# Mutating a nanobody against a PIN domain nuclease

The target is a PIN domain nuclease from the DPANN group.

Target sequence: MGKDICLDTDSIIEYLKGRNAALKKLLLDGTEVYTTSISAFELRLRETNIEEVEAFLKDIKILPFDDISSKIASNTFKELKKKGNPIELKDFFIASIAIKNNCKLLTNNKKHFERVGELELA

Starting nanobody sequence: QVQLVESGGGLVRPGGSLRLSCAASGSISSIIYMGWYRQAPGKQRELVARIYDNDETYYADSVKGRFTISRDNAKNAVYLQMNSLKPEDTAVYYCNALRESDPTPSYWGQGTQVTVSS

Folding the sequences together gives this model.
Amino acid sequence: MGKDICLDTDSIIEYLKGRNAALKKLLLDGTEVYTTSISAFELRLRETNIEEVEAFLKDIKILPFDDISSKIASNTFKELKKKGNPIELKDFFIASIAIKNNCKLLTNNKKHFERVGELELA
Amino acid sequence: QVQLVESGGGLVRPGGSLRLSCAASGSISSIIYMGWYRQAPGKQRELVARIYDNDETYYADSVKGRFTISRDNAKNAVYLQMNSLKPEDTAVYYCNALRESDPTPSYWGQGTQVTVSS
């Protein structure tokens, strides 16, 4: 039994452009995938192709950024700041949601996320 | 520093019950969550159940309806009530905690063996 997979924004964008073989394989294998409300927000900023975005999001669960996620995100932010390894604020939100929900994060930016100690990468 | 000590494992027949306990020692402030993982021989460690500081819980699909996690803040302890045990529940069970504002991201106990067998 595999662990649930959570998608970051770029993974979805690349898939919709036909350029994400890893996600294509997961979906063909019937793997249940998730994304975050942060990524859903980013995808919905598009002024074109919104119908394609909404069709994709309708087929997966969108995990919320809640109070527990905020505590995990703030903890991660403080630790990385002390180490001098800041990442973008939205990435803390995405990582924290994945950690809270025990998901592996599928991302093309593994160097960025691998410094988040409690986060598993797909 | 937080140290976690598990207890309550043992040998039980299918359909039986066990209650695992995890006692935390040291200064326990700002625990974000505590939980239980398990690892069977030759398999990867997997999350079984977690309880967050707001009492929200998570359960793996394989244990939903059979296992219950609970917390006693006065005793700095977390419990896993395991009912309707199956042979596939056989594993070493590990307590885990994530603490706020700590350079060490999480703490792990040494584990307690649960064996479900006729």
């Amino acid at each position: 039994m595999g662990k649930d997979i959570c998608l970051d924004t770029d993974s979805i964008i690349e898939y919709l452009k036909g350029r994400n073989a890893a996600l294509k394989k997961l979906l063909l294998d019937g793997t249940e995938v998730y994304t975050t409300s942060i990524s859903a927000f980013e995808l919905r900023l598009r002024e074109t192709n919104i119908e394609e975005v909404e069709a994709f999001l309708k087929d997966i669960k969108i995990l919320p950024f809640d109070d527990i996620s905020s505590k995990i995100a703030s903890n991660t932010f403080k630790e990385l700041k002390k180490k001098g390894n800041p990442i973008e604020l939205k990435d803390f939100f995405i990582a924290s949601i994945a950690i809270k929900n025990n998901c592996k994060l599928l991302t093309n930016n593994k160097k960025h996320f691998e410094r988040v100690g409690e986060l598993e990468l797909a | 520093q937080v140290q976690l000590v598990e207890s309550g494992g043992g040998l039980v027949r299918p359909g039986g019950s066990l209650r695992l306990s995890c006692a935390a020692s040291g200064s326990i402030s700002s625990i974000i969550y505590m939980g239980w993982y398990r690892q069977a021989p030759g398999k990867q460690r997997e999350l079984v159940a977690r309880i967050y500081d707001n009492d929200e819980t998570y359960y793996a699909d394989s244990v939903k309806g059979r296992f219950t996690i609970s917390r006693d803040n006065a005793k700095n302890a977390v419990y896993l009530q395991m009912n309707s045990l199956k042979p596939e529940d056989t594993a070493v069970y590990y307590c885990n905690a994530l603490r706020e504002s700590d350079p060490t991201p999480s703490y792990w106990g040494q584990g307690t063996q649960v064996t479900v067998s006729s």

Every structure and outcome here comes from computation, and none has been measured in an assay.

## Step 1: I32H and S106H

The starting nanobody, numbered sequentially along its chain, is our first reference. Its I32 in CDR1 grazes target K71 and I72, and its S106 in CDR3 hydrogen-bonds to target E118. Both become histidine.

For this binder, the pair is predicted to hinder binding severely. The variant cannot be placed reliably on the target, so there are no new contacts to read and neither histidine can be singled out.

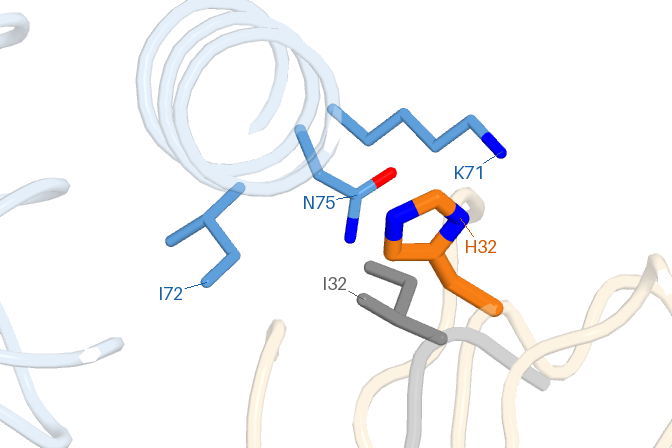
I32H beside target K71, I72 and N75, with the old side chain in gray, the new one in orange and target residues in blue. The close-ups each come from a single predicted structure, whose polar contacts are dashed; the text goes by what most predictions agree on, which may be fewer bonds.

## Step 2: P105I and S106W

Both CDR3 positions lie by target E118, which P105 brushes and S106 hydrogen-bonds. Bearing P105I and S106W, the binder is computed to bind less strongly, and the reference stays.

The variant's placement is uncertain. Tryptophan may be too bulky here, or losing proline may loosen the loop.

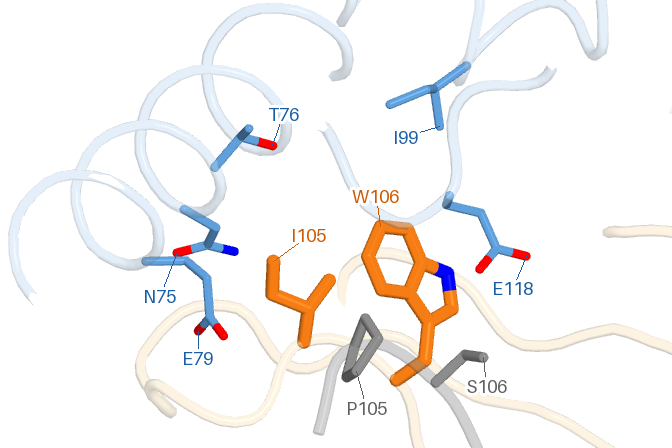
S106W and P105I with target N75, T76, E79, I99 and E118.

## Step 3: D102S

D102 in CDR3 makes only glancing contact with target N75 and E79. Of the reference and the D102S variant, neither is predicted to be the better binder, so aspartate stays.

Serine still skims target N75. The position seems too peripheral for its charge to matter much.

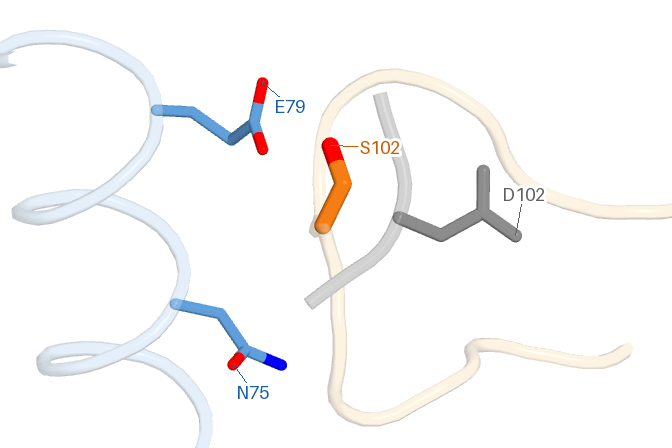
D102S with target N75 and E79.

## Step 4: Y52F and S106Q

Y52 in CDR2 lies against target I68 and K100 and hydrogen-bonds to the K100 backbone, while binder S106 bonds to target E118. Engineered into the reference, Y52F and S106Q roughly preserve predicted binding and are not carried forward.

F52 keeps the ring contacts and Q106 rests against target E118, but neither retains its hydrogen bond. Those bonds appear dispensable, perhaps because water can satisfy the same groups.

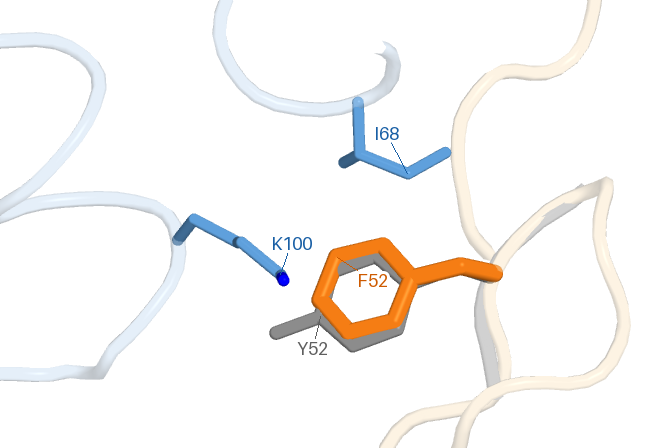
Y52F with target I68 and K100.

## Step 5: Y58F

Y58 in CDR2 just reaches target N101 and N102. With Y58F, the binder is expected to bind about as tightly, and the reference is unchanged.

The phenylalanine settles against target N102. The hydroxyl apparently contributes little, and the closer ring contact brings no evident gain.

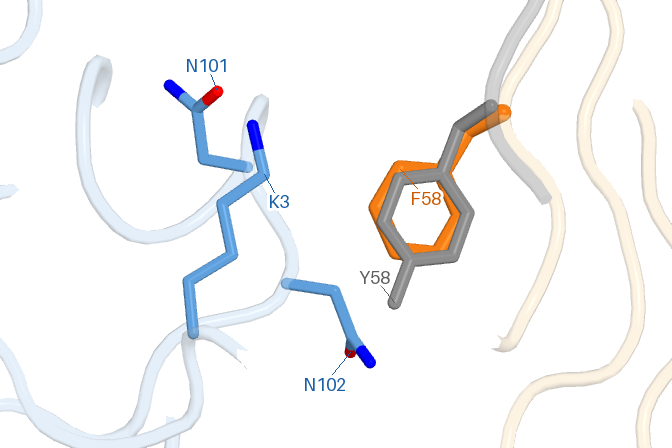
Y58F with target K3, N101 and N102.

## Step 6: R50E

R50 in CDR2 hydrogen-bonds to the backbone of target I99, near the end of a helix. For this binder, R50E greatly hinders modelled binding and is dropped.

No dependable complex emerges. Backbone carbonyls near a helix end welcome a positive hydrogen-bond donor, so glutamate, a negative acceptor, is probably a poor partner.

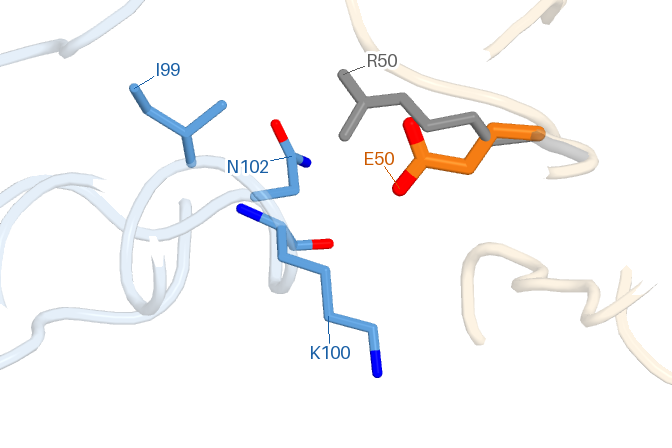
R50E, laid onto the earlier design's pose, with target I99, K100 and N102.

## Step 7: R50S and E56Y

Binder R50 bonds to the target I99 backbone, and E56, also in CDR2, forms a salt bridge with target K100 while sitting near the like charge of target D66. Bearing R50S and E56Y, the binder is predicted to bind far less strongly, so we keep neither.

The variant finds no convincing position. Serine lacks arginine's reach and tyrosine lacks glutamate's charge, and either loss could be responsible.

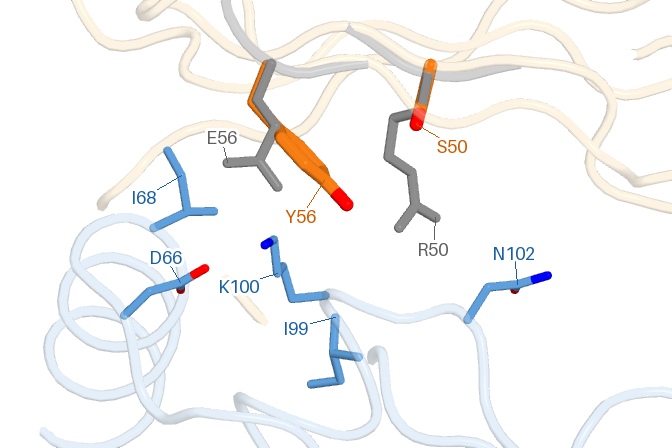
E56Y and R50S, laid onto the earlier design's pose, with target D66, I68, I99, K100 and N102.

## Step 8: Y52F and Y58L

Binder Y52 rests on target I68 and K100 and bonds to the latter's backbone, while Y58 grazes target N101 and N102. Of the reference and the variant with Y52F and Y58L, the better predicted binder is the variant, which becomes the reference.

F52 keeps the ring contacts, L58 fits against target N101, and binder R99 gains a backbone hydrogen bond with target N75. Leucine may suit this spot better than an aromatic ring, but neither mutation has been tested alone, so the gain belongs to the pair.

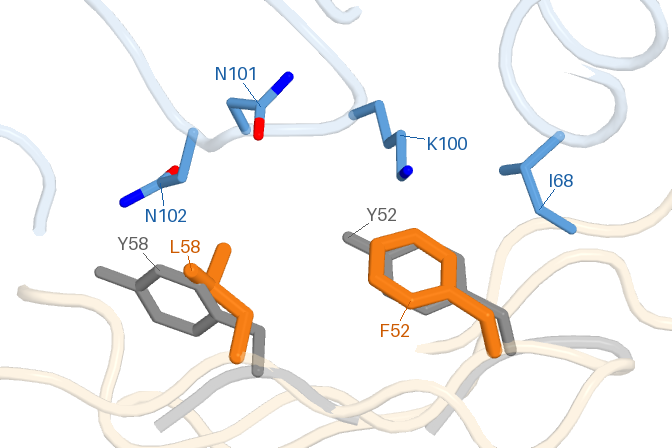
Y52F and Y58L with target I68, K100, N101 and N102.

## Step 9: N54S

N54 in CDR2 leans on target I68. Introduced into the reference, N54S loosens computed binding and is set aside.

The shorter serine scarcely reaches target I68. Although asparagine is polar, its value here probably lies in being large enough to help cover that hydrophobic side chain.

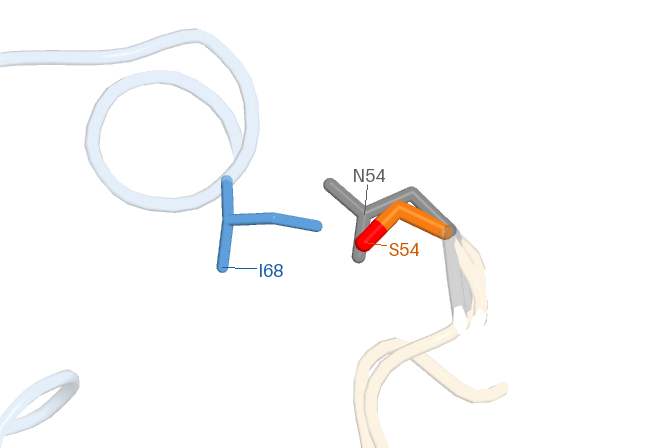
N54S with target I68.

## Step 10: R50S and E100D

In this reference, R50 hydrogen-bonds to the backbones of target I99 and K100, and E100 in CDR3 brushes target K71 and N75. With R50S and E100D, the binder is expected to bind much less tightly, and the reference stands.

The complex is too uncertain to interpret. Suspicion falls on the loss of arginine, as in step 6, though E100D may contribute.

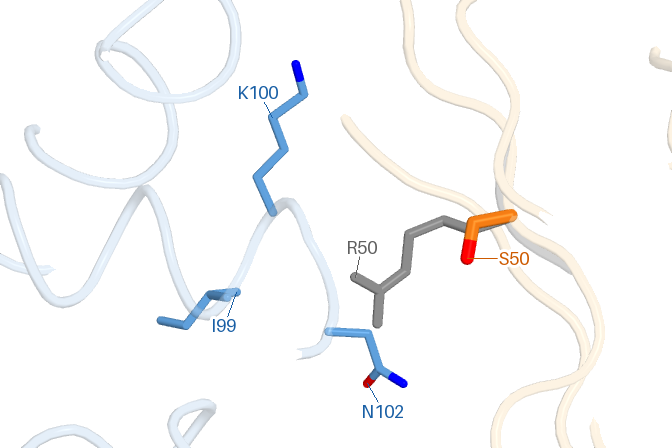
R50S, laid onto the earlier design's pose, with target I99, K100 and N102.

## Step 11: E100L

Binder E100 sits at the fringe of target K71 and N75, without forming a salt bridge to the lysine. For this binder, E100L is predicted to help binding, and it joins the reference.

L100 lies against target K71, and binder I32 gains contact with target I68. Lysine has a long hydrocarbon stem beneath its charged tip, and leucine probably makes better use of that surface than glutamate does.

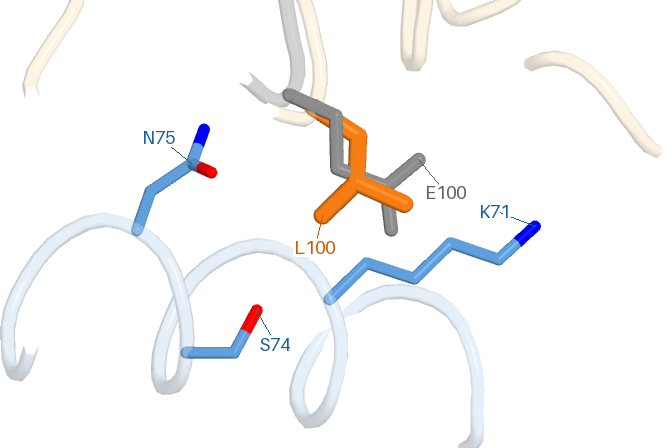
E100L with target K71, S74 and N75.

## Step 12: L98Y and D102E

In CDR3, L98 contacts target E118, and D102 now lightly touches target K78 and K82. Bearing L98Y and D102E, the binder is modelled as binding more strongly, and both mutations are carried forward.

Y98 spans target I72, N75 and E118 and hydrogen-bonds to N75. E102 has no consistent partner, and binder I32 loses contact with target I72. The larger ring and its hydroxyl offer a plausible explanation, but this step does not separate the two mutations.

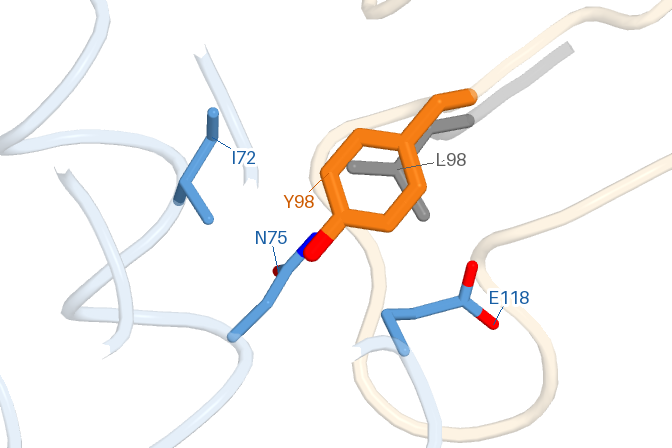
L98Y with target I72, N75 and E118.

## Step 13: F52A and R99T

Binder F52 covers target I68 and K100, and R99 in CDR3 makes a backbone hydrogen bond with target N75. Between the reference and the variant with F52A and R99T, the predictions favor the reference by a wide margin.

A52 reaches target I68 but no longer K100, and T99 only skims target N75. Binder Y98 also loses its packing against that asparagine, and binder S101 its backbone bond to it. Framework D61 moves away from the like charge of target D4, evidently without compensating. A gap left by the ring, a shifted CDR3 or both could explain the loss.

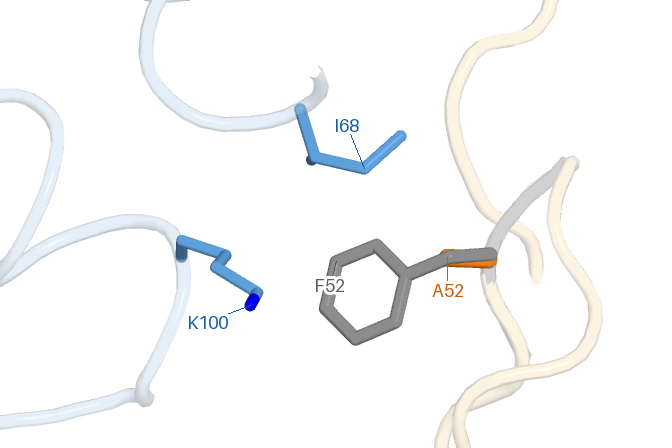
F52A with target I68 and K100.

## Step 14: I32V and D53E

Binder I32 now sits against target I68 and K71, and D53 in CDR2 forms a salt bridge with that lysine. Built into the reference, I32V and D53E leave predicted binding about the same and are not adopted.

V32 keeps the same partners. E53 retains the bridge and adds packing with target I68 and K71, but approaches the negative charge of target D67. Binder S106 also gains a hydrogen bond to target E118. The added contacts and the repulsion may roughly cancel.

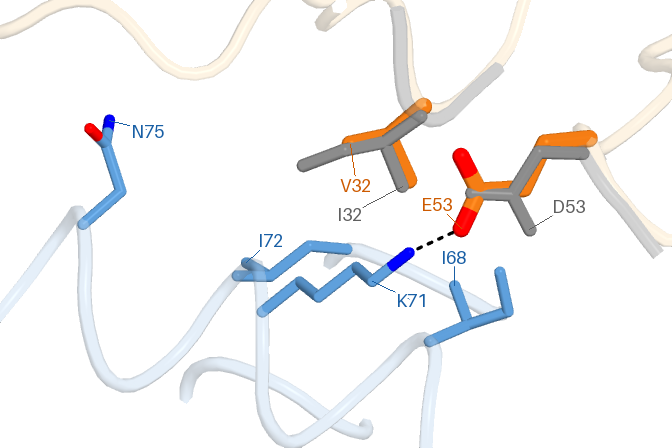
I32V and D53E with target I68, K71, I72 and N75.

## Step 15: F52E and P105L

Binder F52 lies across target I68 and K100, while P105 now grazes target N75. With F52E and P105L, the binder is expected to bind far less tightly, and both are discarded.

No trustworthy arrangement is found. Burying a carboxylate against target I68 is likely to be costly, even with a lysine nearby, although replacing proline could also disturb CDR3.

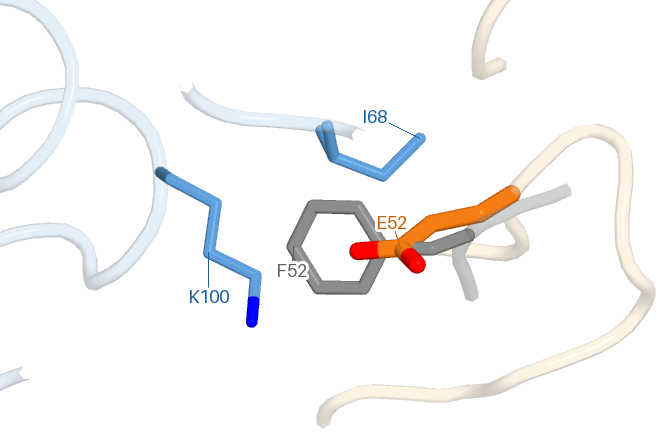
F52E with target I68 and K100.

## Step 16: R50S

Here binder R50, which bonds to the backbones of target I99 and K100, becomes serine with no accompanying mutation. For this binder, R50S sharply hinders computed binding, so arginine stays.

S50 makes no lasting contact with the target. In CDR3, L100 gains contact with target N75, and P105 and S106 engage target E118, while R99 loses its backbone bond to target N75. Losing arginine is thus damaging by itself, probably because serine cannot reach the target backbone.

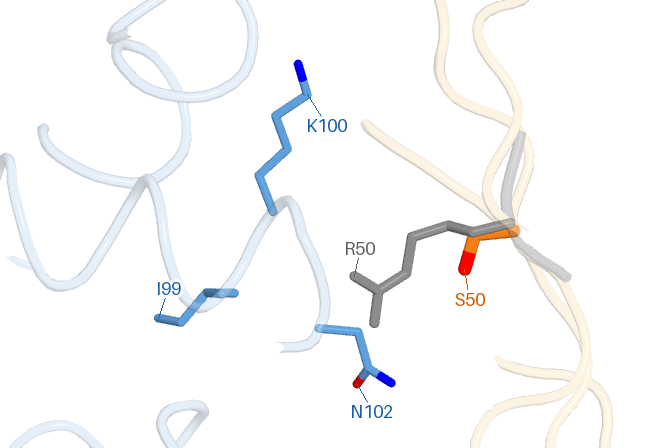
R50S with target I99, K100 and N102.

## Step 17: I32V

Binder I32, which contacts target I68 and K71, is trimmed by one carbon. Bearing I32V, the binder is predicted to bind with essentially unchanged strength, and the reference remains.

V32 holds both contacts, suggesting that either branched side chain suffices. Elsewhere, binder L100 meets target N75, and binder E102 touches target E79 and forms a salt bridge with target K82. The binder's Y98 packing and R99 backbone bond with target N75 are lost, so CDR3 seems able to trade contacts at little cost.

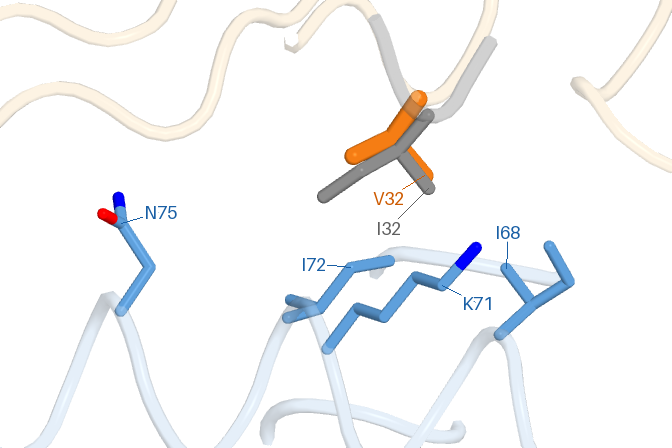
I32V with target I68, K71, I72 and N75.

## Step 18: D53E

Binder D53 pairs with the positive charge of target K71. Of the reference and the D53E variant, neither has a clear predicted advantage, so the reference is kept.

E53 maintains the salt bridge while coming near the like charge of target D67. Either acid appears able to reach the flexible lysine.

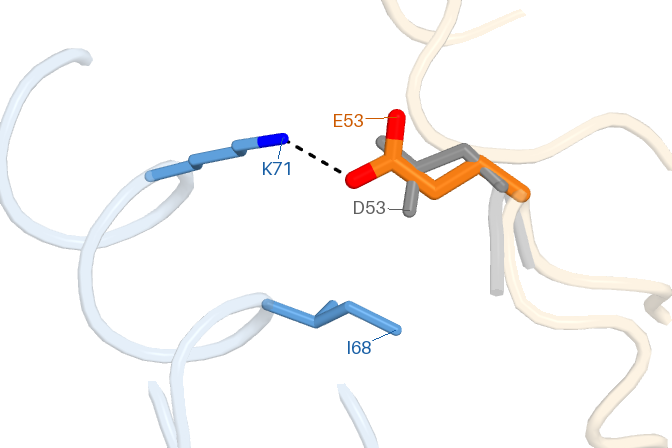
D53E with target I68 and K71.

## The final design and what the target favors

The best design is the reference from step 12, carrying Y52F, Y58L, L98Y, E100L and D102E. It is predicted to bind far better than the starting nanobody, and its interface is modelled with confidence.

Final sequence: QVQLVESGGGLVRPGGSLRLSCAASGSISSIIYMGWYRQAPGKQRELVARIFDNDETLYADSVKGRFTISRDNAKNAVYLQMNSLKPEDTAVYYCNAYRLSEPTPSYWGQGTQVTVSS

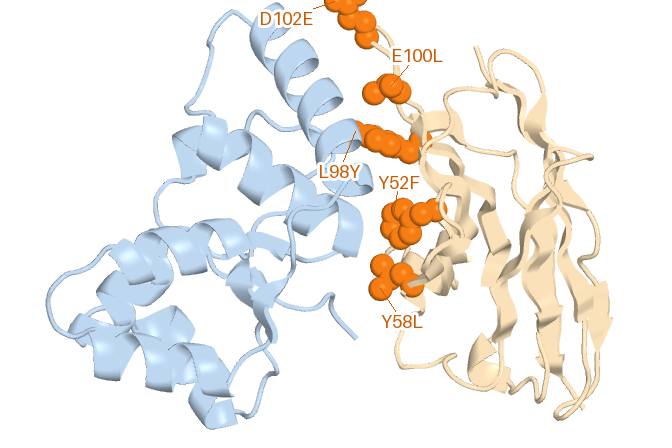
The whole final complex, with the target in pale blue, the binder in pale orange and side chains that differ from the start as orange spheres.

The predictions most clearly favor arginine at binder position 50, reaching the backbones of target I99 and K100. Nearby in CDR2, they favor an aromatic ring at 52 across target I68 and K100, with phenylalanine there and leucine at 58 improving the design as a pair. Asparagine is preferred to serine at 54. Either acid serves at 53 opposite target K71, as does isoleucine or valine at 32 in CDR1.

In CDR3, the predictions favor close contact with the target helix bearing K71, I72 and N75. Leucine is preferred to glutamate at binder position 100, and tyrosine fits well at 98, though it is tested only alongside D102E. Position 102 looks tolerant.

The clearest thing to avoid is a short or acidic side chain at binder position 50. Alanine or glutamate at 52, histidine at 32, tyrosine at 56, replacement of P105 and bulky rings at 106 also accompany weaker predicted binding, but each appears only in a double mutant, so those warnings are less certain.